The target is an ImmA/IrrE family metallo-endopeptidase from Bacillota.

Target sequence: MKFTVNNLEWTMAFTDADKAFLNENGNTILGLTEYVNQTISIRKGMTKELTRSTVIHELCHCFLFSFGFCAESYDEEAVCNLFGSHADAILDLTDKFMKERGE

Starting binder sequence: RLEERLARLEREVPDPLLQPAVRQAAHFLRQYRNGELSYERYRRQLDFVEREFREEARPRRAGFLEWLFSLARAYQ

Co-folded model of the target and the binder:
């Protein structure tokens, strides 16, 4: 799924669960937001509820970055403003992705 | 002016792996110019973006990335 956030173009897709979504400690991650490529990858084979939660989580990273907030430059107010200004957009994109991937 | 220079640079960069770096620098500069970011947040965002691209870049590209983000940081 391709979409635009604050004039940046992003792509979100499911990827193979066999490819390691592993963090630095060897723990499995469920999604990945890559800023250089502007891509979001979601692990296959999760429940609908966990998939939805993961998609929302990654979209928060996507929106924070697109509006000028990286992990080193955001605080509680940035998160509160994200929710107040963009929660509807995040949920609409989430619903679109879940519907288009109807499995 | 700097925005126009970056837009021209994006079109003229021969290496397609570096075009996204120019695009993102121009994007955050535009946010700063439009009053959407303080200079401090703009500066931190550029540092983050440069680091992400340098981790992906081969050594020969590091000089371009350093030049690009230094140019964007100098805008006040």

All structures and effects described here were computed, with each design judged at its predicted interface, and none was measured.

The first variant of the starting binder, the initial parent, combined Q31I and R41Y. Gln31 had packed against the target's Phe67 and hydrogen-bonded to its backbone, while Arg41 lay against the target's Phe69. Binding-wise, the variant was predicted to be severely impaired. No reliable pose emerged, so its contacts could not be read. Both substitutions replaced a flexible side chain with a stiffer one, and either may have fitted poorly.

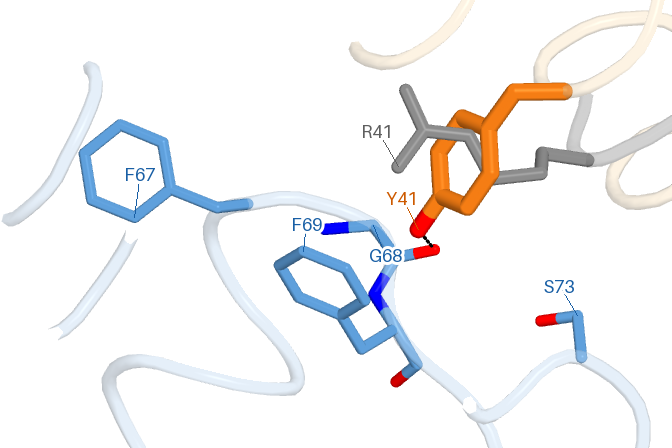
R41Y near the target's Phe67, Gly68, Phe69 and Ser73, with the old side chain in gray, the new one in orange and target residues in blue. Only one of the repeated predictions is pictured each time, with dashes for its possible hydrogen bonds; a bond that most other predictions lack is treated as absent in the text.

H27L was paired with R44W. His27 had rested on the target's Asn6 and Leu8 and hydrogen-bonded to the backbone of Ser66, and Arg44 had touched the target's Ser73. The predicted binding outlook was strongly negative, and the binder could not be placed with confidence. Leucine cannot make histidine's hydrogen bond, and tryptophan may have been too bulky beside a small polar loop residue.

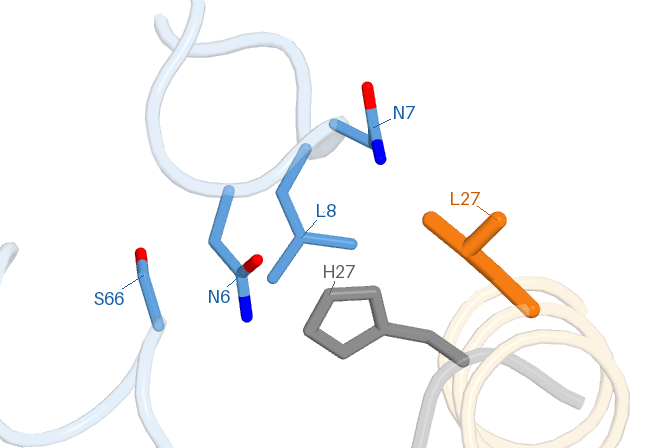
H27L beside the target's Asn6, Asn7, Leu8 and Ser66.

F53Y and E56F altered two residues of the binder's third helix that both packed on the target's Val36. Following these substitutions, the binder was expected to bind less tightly. Its pose was uncertain, but an added hydroxyl and a second aromatic ring may have crowded the small valine.

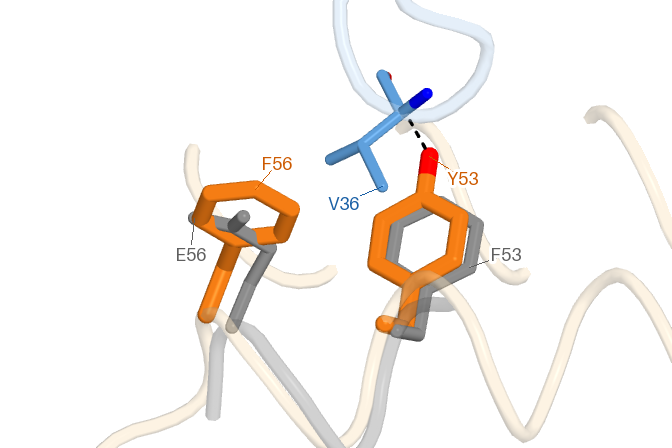
F53Y and E56F around the target's Val36.

R41K and R44Q replaced the arginines lying against the target's Phe69 and Ser73. With these substitutions, the binder was predicted to bind about as strongly as the parent, which was retained. Lys41 only grazed the target's Asp75, and Gln44 found no lasting partner. The arginine contacts therefore seemed dispensable, at least when flexible polar residues took their place.

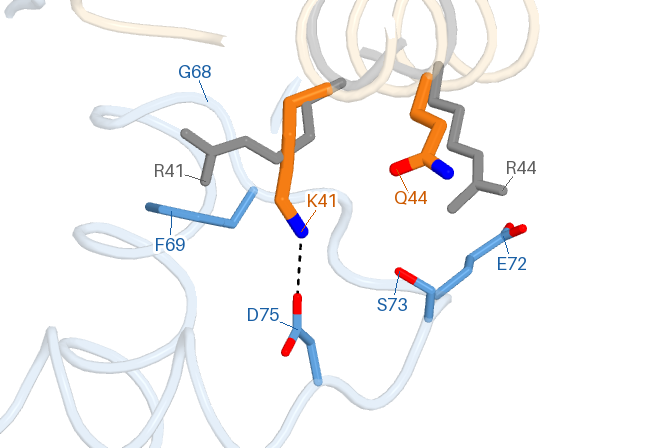
R41K and R44Q near the target's Gly68, Phe69, Glu72, Ser73 and Asp75.

H27L, which removed the histidine beside the target's Asn6, Leu8 and Ser66, was next combined with Q45V. Gln45 had packed on the target's Gly68 and hydrogen-bonded to the backbones of Phe65 and Cys70. In predicted binding, the variant was impaired, and no dependable complex was obtained. Neither new side chain could hydrogen-bond, so backbone groups of the target may have been left without partners.

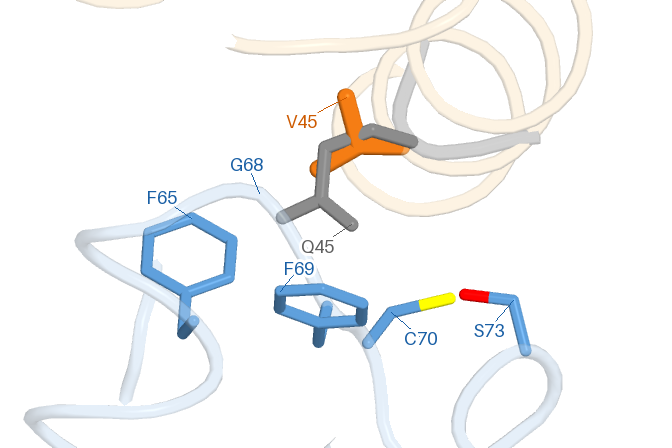
Q45V among the target's Phe65, Gly68, Phe69, Cys70 and Ser73.

F53I alone exchanged the ring packed on the target's Val36 for a branched aliphatic group. Its computed binding outlook was strongly negative, with no trustworthy pose. Hydrophobicity was evidently not enough. The reach and flat face of phenylalanine probably mattered, whether for covering Val36 or for supporting the binder's own fold.

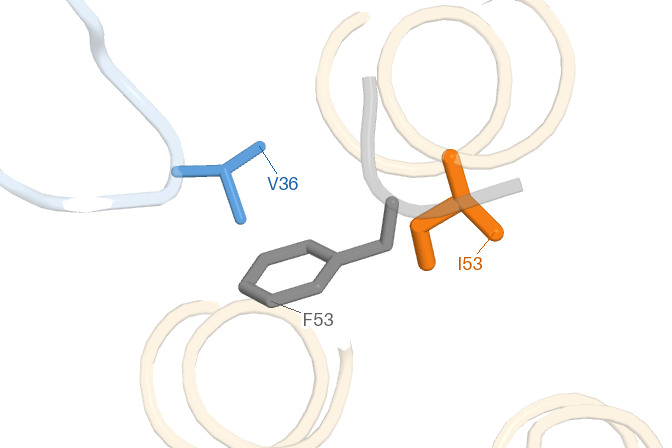
F53I next to the target's Val36.

L37M and F48N changed a loop leucine that touched the target's Gly68 and a third-helix phenylalanine that packed against its Tyr35, Phe65 and Cys70. Following this pair, the binder was predicted to bind far less tightly, and its position was unresolved. Putting a small amide against a largely aromatic surface was the likelier cause, although L37M was never tested separately.

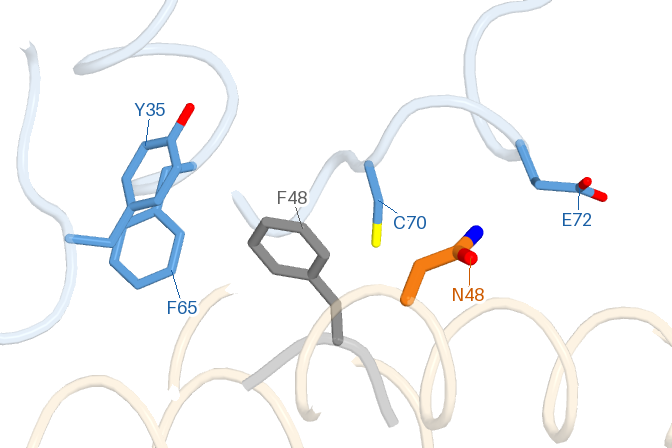
F48N facing the target's Tyr35, Phe65, Cys70 and Glu72.

Q45V and F53I together removed the glutamine bonded to the target's Phe65 and Cys70 backbones and the ring on its Val36. So altered, the binder was expected to bind much less strongly. Again no credible pose was found. Because F53I had caused a large decline by itself, this variant said little about Gln45.

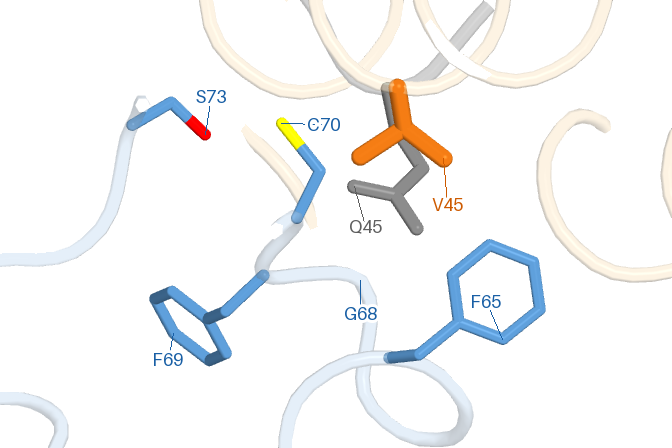
Q45V with the target's Phe65, Gly68, Phe69, Cys70 and Ser73.

F48L and F53H replaced the ring against the target's Tyr35, Phe65 and Cys70 and the ring against its Val36. Binding-wise, the modelled variant was impaired. Its placement was too uncertain to show contacts, but leucine offers less surface than phenylalanine and histidine is more polar, so nonpolar packing may have suffered at either site.

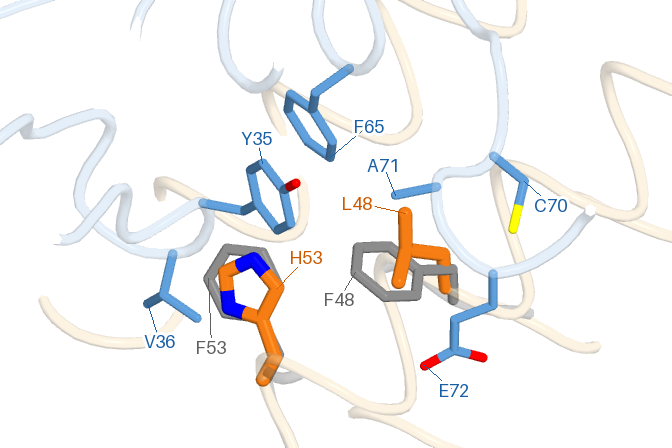
F48L and F53H near the target's Tyr35, Val36, Phe65, Cys70, Ala71 and Glu72.

Q31M changed the second-helix glutamine that both packed on the target's Phe67 and hydrogen-bonded to its backbone. The predicted binding outlook was positive, and this variant became the parent. Met31 kept the packing without the hydrogen bond. Elsewhere, the binder's Arg41 gained contact with the target's Gly68, and its Glu52 with the target's Tyr35. A flexible thioether probably suited the aromatic ring better than an amide did. Isoleucine, also nonpolar, may have been too short and branched here, though it had been tried only with R41Y.

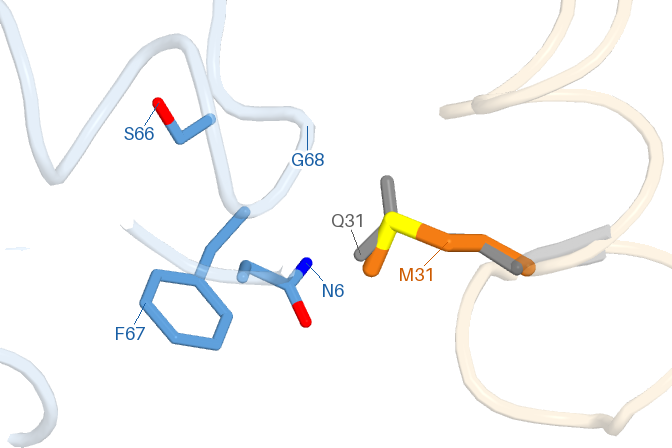
Q31M near the target's Asn6, Ser66, Phe67 and Gly68.

H27P and F48L were introduced into the new parent. His27 there touched the target's Asn6, Leu8 and Ser66, while Phe48 packed on its Tyr35, Phe65, Cys70, Ala71 and Glu72. Following these substitutions, the binder was expected to bind far less tightly, and no convincing pose remained. Proline lacks a backbone amide hydrogen and may have distorted the second helix, while leucine may have left part of the Phe48 site uncovered.

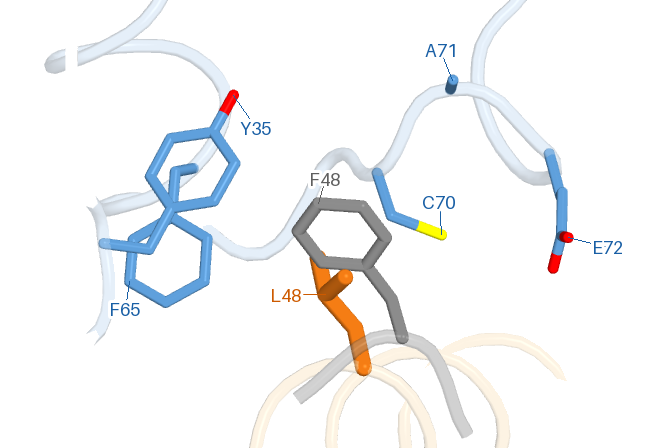
F48L facing the target's Tyr35, Phe65, Cys70, Ala71 and Glu72.

R61Q and E66D lay in the binder's fourth helix, where neither original residue made steady contact with the target. With both in place, the binder was predicted to bind more strongly, and they were carried forward. Neither new residue engaged the target. The binder's Arg41 lost its contact with the target's Gly68, and its Glu56 came close to the target's like-charged Glu34. These contacts did not explain the gain.

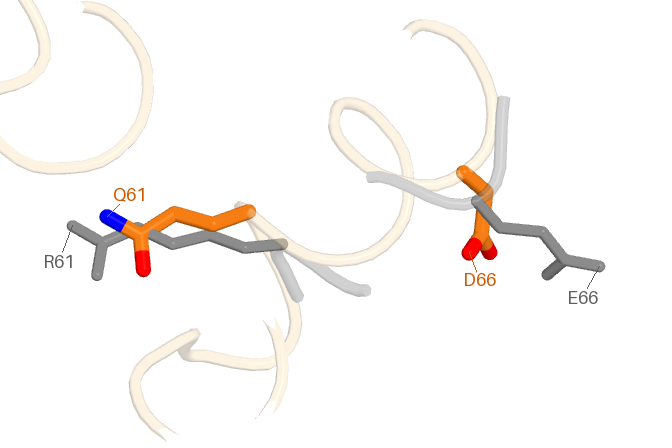
R61Q and E66D, with no target residue close enough to be drawn.

L17F enlarged a second-helix residue that had only brushed the target's Val36. Predicted binding was essentially unchanged, and the parent was kept. Phe17 did pack on Val36, but with the binder's Phe53 and Glu56 already there, further coverage may have added little.

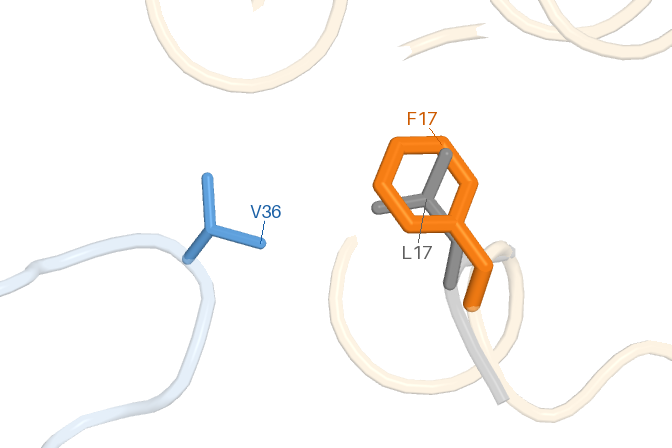
L17F beside the target's Val36.

H27T shortened the residue that packed on the target's Asn6 and Leu8 and bonded to its Ser66 backbone. The computed binding outlook was about neutral, so the parent stood. Thr27 made only glancing contacts with those residues and Asn7. However, the binder's Arg23 now hydrogen-bonded to the target's Asn7 backbone, Gln24 packed on Leu8, and Phe28 packed on Ser66. The binder's Glu56 also no longer lay close to the target's Glu34. These adjustments may have offset the loss of the histidine.

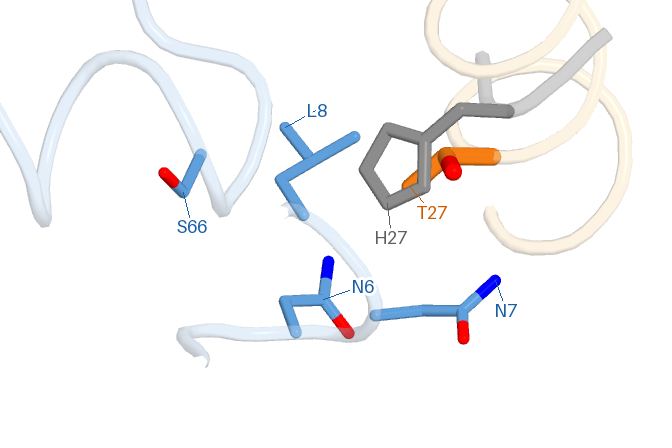
H27T beside the target's Asn6, Asn7, Leu8 and Ser66.

R1S and R33V replaced arginines at the binder's amino terminus and in its second helix, neither in steady contact with the target. Following these substitutions, the binder was predicted to bind more tightly, and the variant became the parent. Ser1 and Val33 made no lasting contacts either. Reduced positive charge or a subtle effect on the fold may have contributed, but the interface offered no explanation.

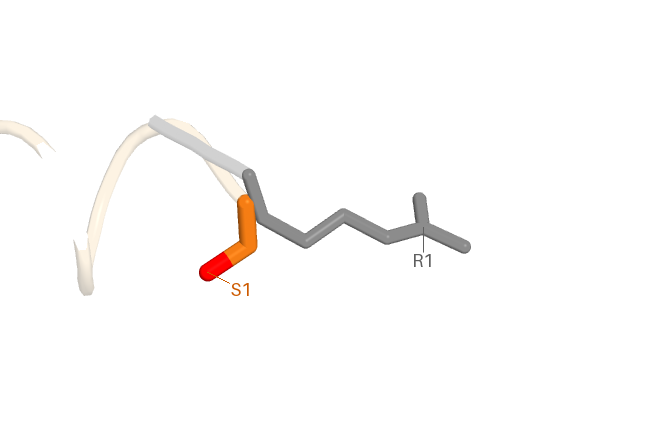
R1S, with no target residue near enough to be shown.

H27Q and R51Y changed the histidine against the target's Asn6, Leu8 and Ser66 and the third-helix arginine that formed a salt bridge with its Glu72. So modified, the binder was expected to bind much less strongly. Gln27 still packed on Asn6 and Leu8, and it traded the Ser66 bond for hydrogen bonds to the backbone and side chain of Asn6. The binder's Gln45 gained packing on the target's Phe65, but Tyr51 had no steady partner. Since threonine had been tolerated at position 27 without the Ser66 bond, the broken salt bridge was the more plausible cause, although it was not isolated.

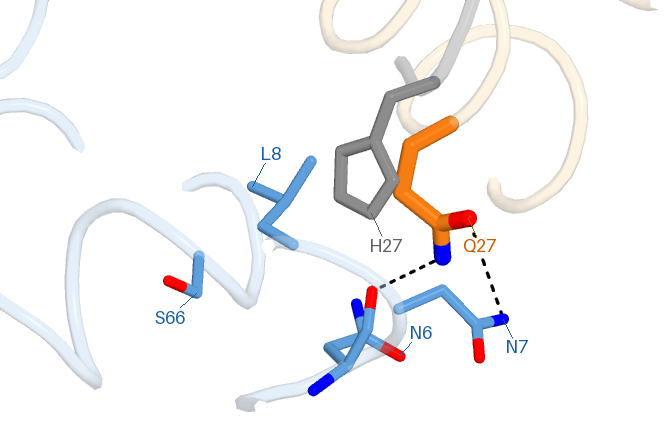
H27Q beside the target's Asn6, Asn7, Leu8 and Ser66.

The best design carried R1S, Q31M, R33V, R61Q and E66D. It had a confidently modelled interface and was predicted to bind far better than the starting binder.

Final binder sequence: SLEERLARLEREVPDPLLQPAVRQAAHFLRMYVNGELSYERYRRQLDFVEREFREEARPRQAGFLDWLFSLARAYQ

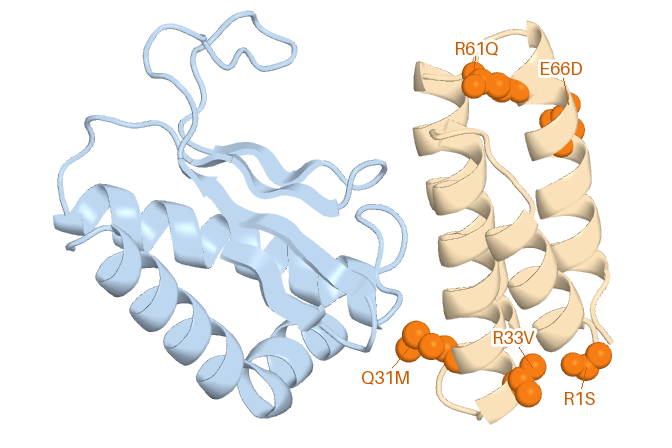
The whole final complex, with the target in pale blue, the binder in pale orange and the side chains that differ from the start as orange spheres.

The predictions favored a binder that presented nonpolar side chains from its second and third helices to the target's hydrophobic surface: methionine at 31 against Phe67, and phenylalanines at 53 against Val36 and at 48 against Tyr35, Phe65 and Cys70. Single substitutions supported the first two choices, whereas Phe48 was changed only in pairs. Paired substitutions likewise suggested keeping Gln45 for the target's Phe65 and Cys70 backbones and Arg51 for its Glu72. The binder's Gln24, hydrogen-bonded to the target's Tyr35 and Gln38, and its Phe28 and Val49, packed on the target's Phe65, also formed part of the interface but were never varied.

Binder position 27 accepted histidine or threonine, positions 41 and 44 tolerated flexible polar residues, and a ring at 17 brought no clear gain. The predictions argued against isoleucine at 53 and, less directly, against smaller residues at 48, leucine or proline at 27, aromatics at 41, 44 or 56, and the loss of the hydrogen bonds at 45 or the positive charge at 51.